# Mutating a minibinder against gluconokinase

Our target is bacterial gluconokinase: MVIILCGVAGSGKSTIGKTLSEKLNYSFHEGDDYHSAENITKMKKGIPLSDSDRFEWLTNLNQKISIWNKQGNAILACSALKKNYRMILARGNQVTYIFLMGEKTLINKRFPKRKGHFFPIELLQSQFDILEVPTCGIHVSIKNSVENITDQILEALINYS

We start from this 63-residue minibinder: SEVVRTLKWFIKNGFYEYAAILVIQEFGKESEKAKKFIAYFEEGMSDEALEKALKELVEELEQ

In silico complex, binder last:
């Protein structure tokens, strides 16, 4: 089974994903690690990724999801804010989407920025502006502790067919 | 429907902005259903008024 943890930057995808990985004994994969060298160079230079840059990245992740599904169980952390991104990721596979839901102010304060990255409220607002709210999969509030969020996810996975 | 299930979840958990965005997203900006919630962002409905409007919409959709 491949679980895809979605949500805006700072919603806790990596923290929750690593905790779930330990509890389920699933492999954990960070979606940002699968960017091409060209995309990494653009991001280091502050150059925005184009739609074709993202399509290439998401297509590569889709191929990885197919491999992980054959090998066993995996957790992928990937923002996947738009519906078409989620469709590309899931293409040809059955995946379980988990969407981490939280208010902007809670997200900005609660989950520390990795690699020293500051995520001001204005940049978080831009992610909410492009968000296409998912209606499939599992919605999980991040108002509670990491342990309580993780327990909610585990319980929802038992009930989710 | 998945839309109704998701709206109910947002209302239960107090995510009224997410619920309003979902209505606009699924019914389109020009629909009568969406126009009420677009006014929320322009005129500033109270959370109480927004919750009431969302619950009324859910009841309509379930009929």
């Amino acid at each position: 089974m491949v679980i895809i943890l979605c949500g805006v930057a700072g919603s806790g995808k990596s923290t929750i994903g690593k905790t779930l990985s330990e509890k389920l004994n699933y492999s954990f994969h960070e979606g940002d690690d699968y960017h091409s060298a060209e995309n990494i160079t653009k991001m280091k230079k502050g150059i925005p990724l184009s739609d074709s840059d993202r399509f290439e990245w998401l297509t590569n992740l889709n191929q990885k999801i197919s491999i992980w599904n054959k090998q066993g169980n995996a957790i992928l952390a990937c923002s996947a804010l738009k519906k078409n991104y989620r469709m590309i990721l899931a293409r040809g596979n059955q995946v379980t989407y988990i969407f981490l839901m939280g208010e902007k102010t809670l997200i900005n304060k609660r989950f520390p920025k990795r690699k020293g990255h500051f995520f001001p409220i204005e940049l978080l607002q831009s992610q909410f502006d492009i968000l296409e709210v998912p209606t499939c999969g599992i919605h999980v509030s991040i108002k509670n502790s990491v342990e309580n969020i993780t327990d909610q996810i585990l319980e929802a996975l038992i009930n989710y067919s | 429907s998945e839309v109704v299930r998701t709206l109910k979840w947002f209302i239960k958990n107090g995510f009224y902005e997410y619920a309003a965005i979902l209505v606009i997203q699924e019914f389109g900006k020009e629909s009568e259903k969406a126009k009420k919630f677009i006014a929320y962002f322009e005129e500033g409905m109270s959370d109480e008024a927004l919750e009431k409007a969302l619950k009324e919409l859910v009841e309509e959709l379930e009929q």

Every structure and effect you will meet here comes from a computer prediction of the interface, and none has been measured.

## W9F+F10W+E17P

For the W9F+F10W+E17P variant, predicted binding is worse than for the starting design. Two aromatic residues trade places in the binder's first helix, and a proline, which lacks a backbone hydrogen-bond donor, enters the second. Neither design can be placed reliably on the target, so contacts cannot explain the difference. The start remains our running best.

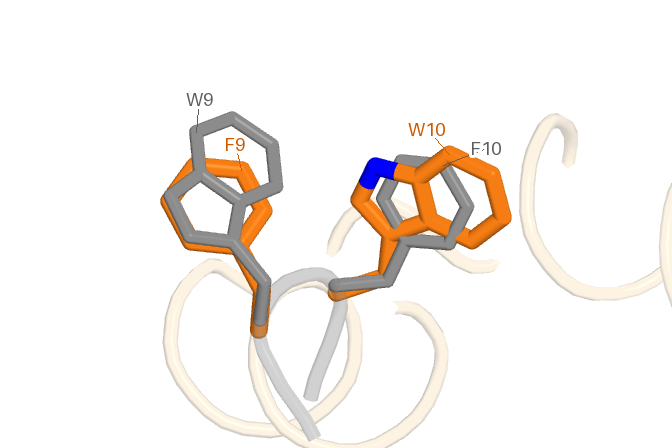
W9F and F10W, with the old binder laid onto the new pose, old side chains gray and new ones orange; target residues, otherwise blue, are too distant to appear. Only one of the repeated predictions is pictured each time, with dashes for its possible hydrogen bonds; only those that persist from model to model count as bonds in the text.

## E2R+F10L

E2R+F10L is predicted to be highly favorable for binding. We now have a well-defined complex, yet both new residues in the first helix only graze the target: R2 near its T135 and C136, and L10 near its M101 and V133. Such light contacts hardly explain the gain, and we cannot separate the charge reversal from the smaller hydrophobic side chain. We carry both forward.

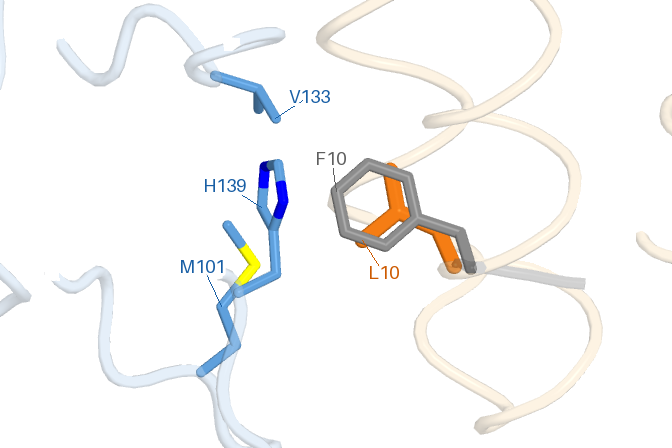
F10L beside target residues M101, V133 and H139.

## Y18K+I21T

The Y18K+I21T variant is expected to bind far more weakly than the running best. In the binder's second helix, Y18 lies against target M101, G102, F128, L131 and V133 and hydrogen-bonds to the G102 backbone. Lysine finds other backbone partners, but keeps only the packing on L131 and V133. Threonine, meanwhile, gives up binder I21's contact with target V133. This largely nonpolar patch probably needs fuller coverage, and we keep neither mutation.

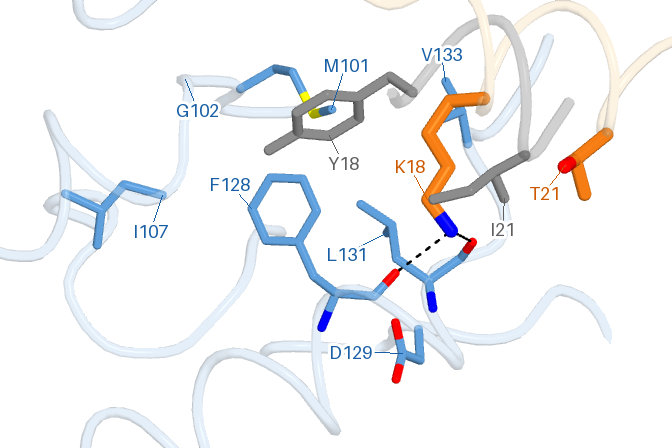
Y18K and I21T among target residues including M101, G102, F128, L131 and V133.

## E17S

Following E17S, the modelled complex is less stable. Binder E17, also in the second helix, forms a salt bridge with target K104 and rests against target F128. The short, neutral serine does neither. New hydrogen bonds to target E103 apparently fail to compensate, so the glutamate stays.

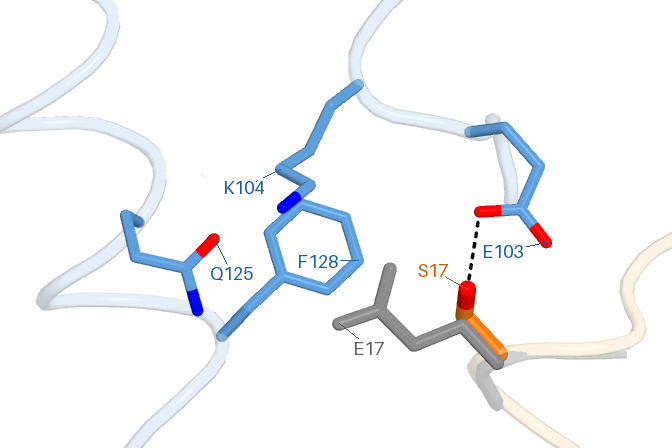
E17S with target residues E103, K104, Q125 and F128.

## G14R+E17D

Between the running best and the G14R+E17D variant, the better predicted binder is the running best. Arginine in the binder's loop only brushes target E103 and K143, as glycine does. Aspartate preserves the charge at position 17 but loses both the bridge to target K104 and the packing on F128. Being one carbon shorter may be the trouble, although replacing a flexible loop glycine could also cost something.

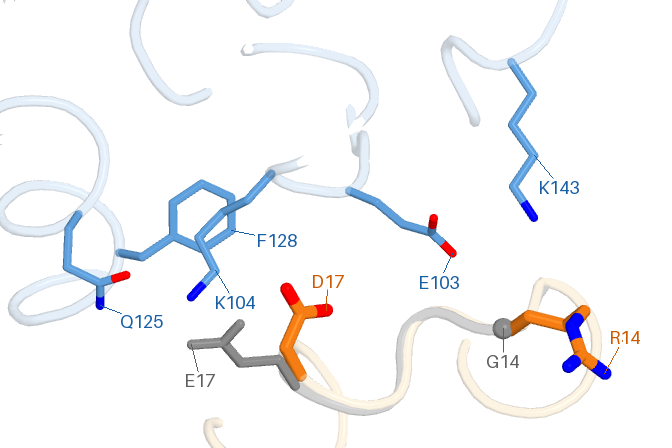
G14R and E17D with target residues E103, K104, Q125, F128 and K143.

## W9F

With W9F, the binder is predicted to hold the target better. The smaller ring in the first helix meets the same target residues as tryptophan: M101, H139, V140 and S141. Look at its neighbors, though. Binder T6 now packs against target H139, and binder N13 hydrogen-bonds to target S141, while binder L22 leaves target T135. Perhaps phenylalanine lets the helix settle more comfortably on this strand. This variant becomes the running best.

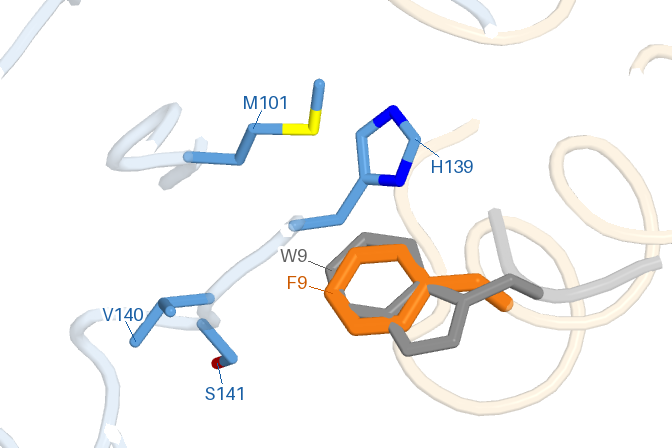
W9F against target residues M101, H139, V140 and S141.

## F15L+I21K

F15L+I21K is about neutral for predicted binding. In the binder's loop, leucine keeps phenylalanine's contacts with target M101 and G102 but lets go of S141 and K143. Lysine at binder position 21 trades packing on target V133 for hydrogen bonds to the backbone of F128 and D129. We could be seeing two harmless mutations or two that cancel. The running best is unchanged.

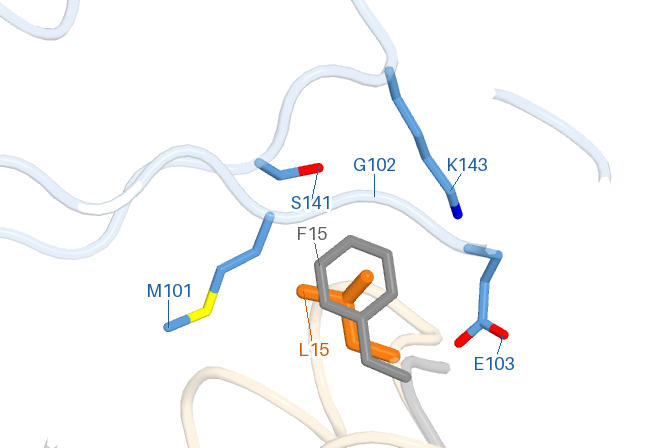
F15L near target residues M101, G102, E103, S141 and K143.

## R5K+F9L+Y18F

We expect much weaker binding from the R5K+F9L+Y18F variant, which has no dependable placement on the target. Each mutation looks conservative, but consider what it replaces. Binder R5 hydrogen-bonds to the backbone of target T135, binder F9 lays a ring along target H139 to S141, and binder Y18 bonds to the backbone of target G102. Disturbing any of these could matter, and we discard all three mutations.

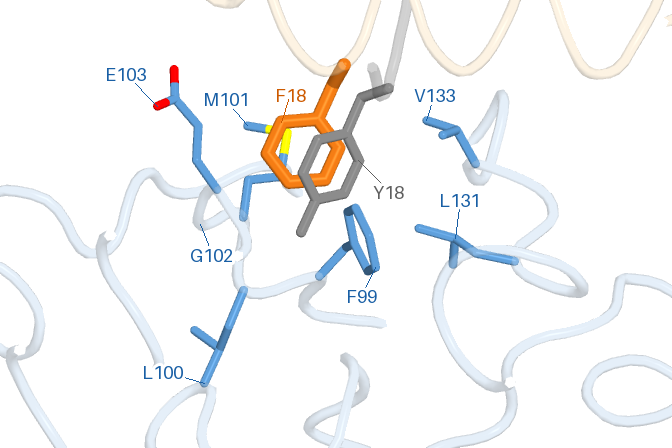
Y18F with target residues including M101, G102, L131 and V133.

## E17D+Y18F+L22N

After E17D+Y18F+L22N, the computed complex is far less stable, and again the binder's position is uncertain. The second helix has its acid shortened, its tyrosine hydroxyl removed, and the leucine that touches target V133 made polar. Plausibly a salt bridge, a hydrogen bond and a nonpolar contact suffer together, but we cannot divide the blame. We stay with the running best.

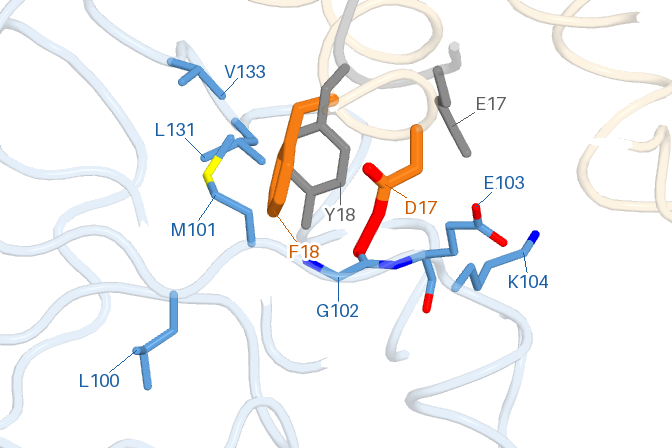
E17D and Y18F with target residues including M101, G102, K104 and V133.

## I21K

Of the running best and the I21K variant, the prediction prefers the running best. Lysine still touches target L131 and V133, as isoleucine does, and adds hydrogen bonds to the backbone of F128, D129 and L131. Elsewhere, however, contacts slip, including binder Y18 on target V133 and binder N13 on target S141. The new bonds may not repay the cost of partly burying a charge. Since F15L+I21K is neutral, we can suspect that F15L offsets this loss.

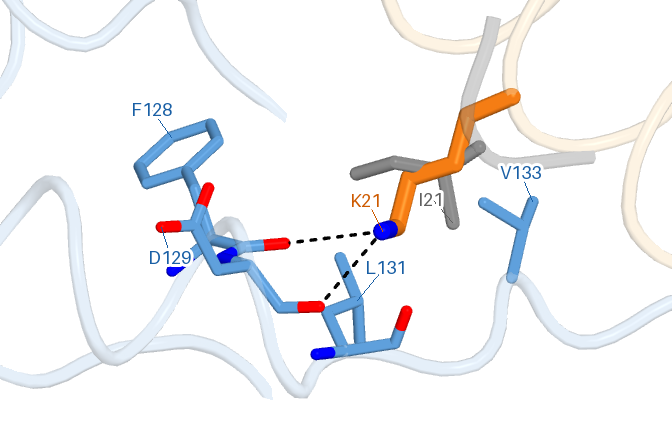
I21K beside target residues F128, D129, L131 and V133.

## F15L+K55L+V58I

For the F15L+K55L+V58I variant, modelled binding improves. Binder L15 again confines itself to target M101 and G102, and binder N13 now packs against target S141 in place of its hydrogen bond. Positions 55 and 58, in the binder's fourth helix, make no lasting target contact before or after. The earlier comparison points toward F15L, though the other two might act through the binder's fold. All three go into the running best.

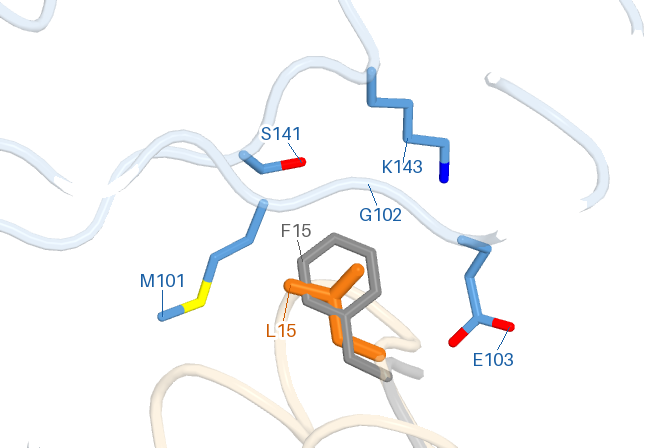
F15L with target residues M101, G102, E103, S141 and K143.

## Y16M+Y18N+L22T

Y16M+Y18N+L22T is strongly unfavorable for predicted binding and leaves no trustworthy docking arrangement. Binder Y16 bonds to target E103 through its own backbone, which methionine could also offer. The likelier problem is that small polar residues replace Y18 and L22, which cover the nonpolar surface around target V133. We set this variant aside.

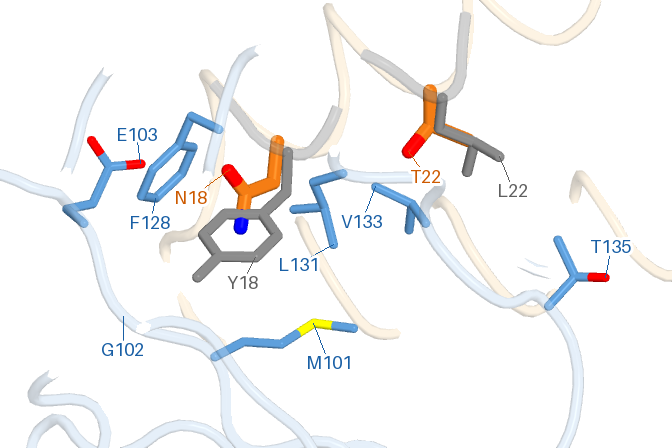
Y18N and L22T, laid onto the earlier design's pose, with target residues including M101, F128, L131, V133 and T135.

## L22V

The L22V variant is expected to bind more weakly than the running best. Valine still touches target V133, and binder L10 even gains packing on target M101, so the contacts offer no clear explanation. Valine's shorter reach or its lower preference for helices may be responsible. We keep leucine.

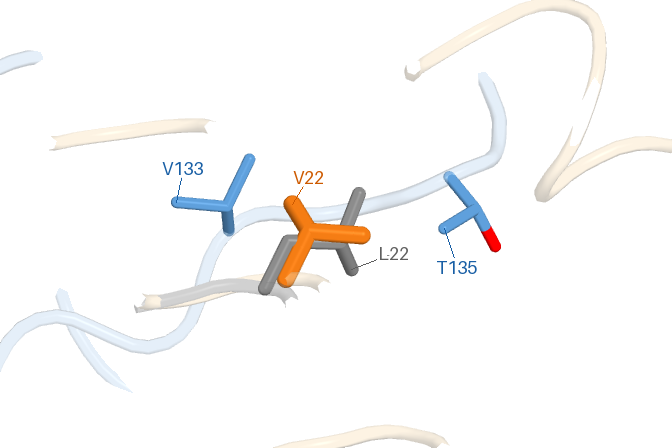
L22V next to target residues V133 and T135.

## E17F

Following E17F, the predicted complex is much less stable. Phenylalanine preserves the contact with target F128 but loses both the packing and the salt bridge with target K104. This suggests that touching F128 is not enough, and that this binder position also benefits from a well-placed polar group. Glutamate stays.

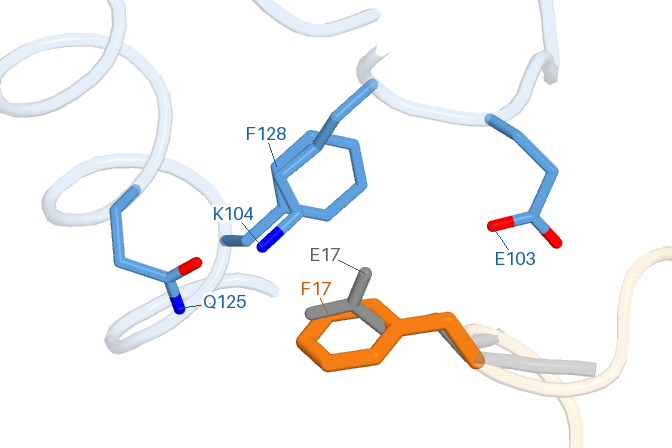
E17F with target residues E103, K104, Q125 and F128.

## L10F+Y16F+E17R

Set the L10F+Y16F+E17R variant against the running best, and the running best is by far the better predicted binder. Arginine keeps target F128 but forfeits the bridge to K104, whose charge it shares. Binder F16 retains the backbone bond to target E103. Binder F10 gains packing on target M101 and V133, while binder F9, Y18 and I21 each lose contact with part of the site. Charge reversal and crowding could both contribute.

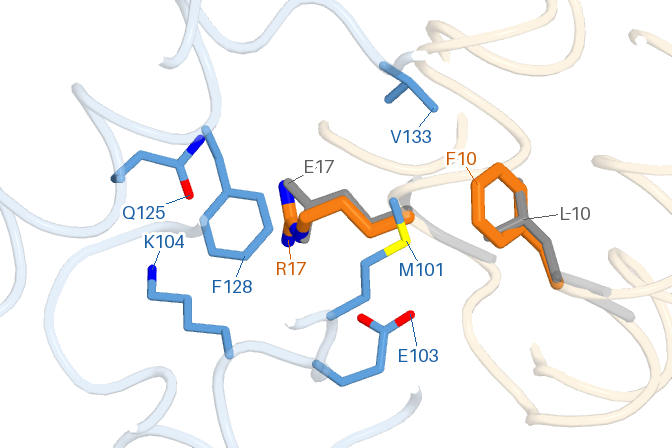
L10F and E17R with target residues including M101, K104, F128 and V133.

## Y18F+Q25E

For the Y18F+Q25E variant, computed binding is far worse. Phenylalanine covers the same target residues as tyrosine, but without the hydroxyl, the bond to the target's G102 backbone disappears. Farther along the helix, glutamate loses binder Q25's bond to the backbone of target V133 and brings a negative charge close to target E132. Either mutation could account for the drop, and we take neither.

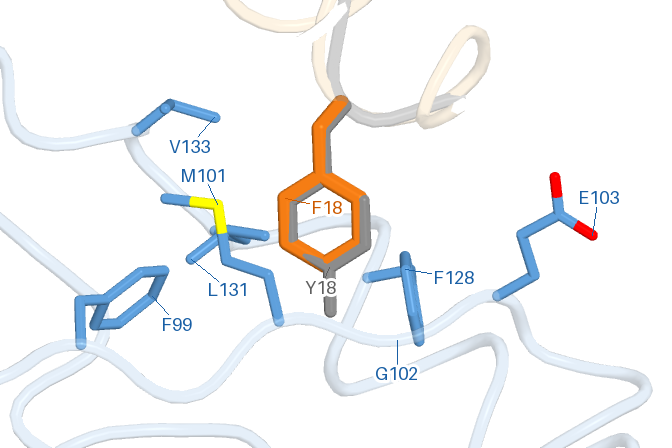
Y18F among target residues including M101, G102, F128, L131 and V133.

## E17Y+Y18W

E17Y+Y18W is predicted to be roughly neutral for binding. Tryptophan reproduces binder Y18's packing and its hydrogen bond to target G102. Tyrosine at position 17 gives up target K104, but keeps F128, hydrogen-bonds to Q125, and bonds through its backbone to E103. So the salt bridge seems replaceable, at least in this pairing. The running best stands.

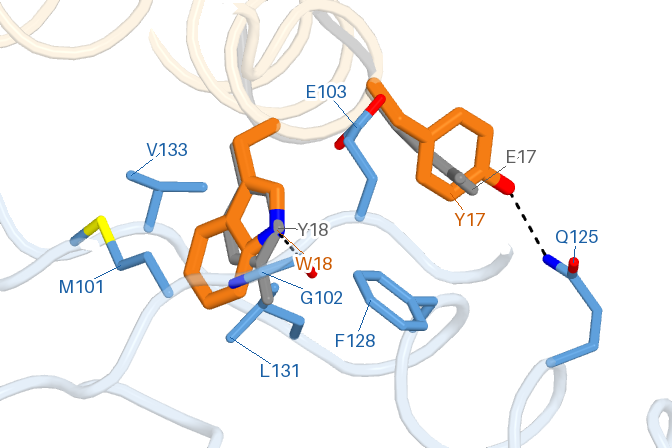
E17Y and Y18W with target residues including G102, E103, Q125 and F128.

## What this target wants from a binder

Our best design overall carries E2R+W9F+F10L+F15L+K55L+V58I, has a confidently modelled interface, and is predicted to bind far better than the start.

Here is its sequence: SRVVRTLKFLIKNGLYEYAAILVIQEFGKESEKAKKFIAYFEEGMSDEALEKALLELIEELEQ

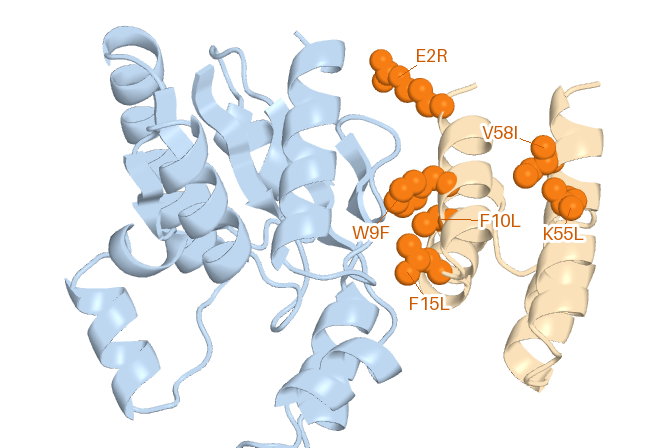
The final complex, with the target pale blue, the binder pale orange, and side chains that differ from the start as orange spheres.

The predictions favor a second helix centered on an aromatic residue at binder position 18 that covers target M101, F128, L131 and V133 and donates a hydrogen bond to the G102 backbone. Tyrosine does this, as does tryptophan alongside E17Y. At binder position 17, they favor a side chain that touches target F128 and reaches a polar partner, as glutamate does with K104. Binder I21 and L22 supply nonpolar packing around target V133, and the neutral Q25 bonds to its backbone.

In the first helix and loop, they prefer phenylalanine to tryptophan at position 9, against target H139 to S141. Binder R2, L10 and L15 are favored too, though each arrives with other mutations.

The changes to avoid, on these predictions, are short, positive or purely nonpolar side chains at binder position 17, lysine at 21 and valine at 22. Combinations that strip position 18 of its ring or hydrogen bond, or put an acid beside target E132, also fare badly.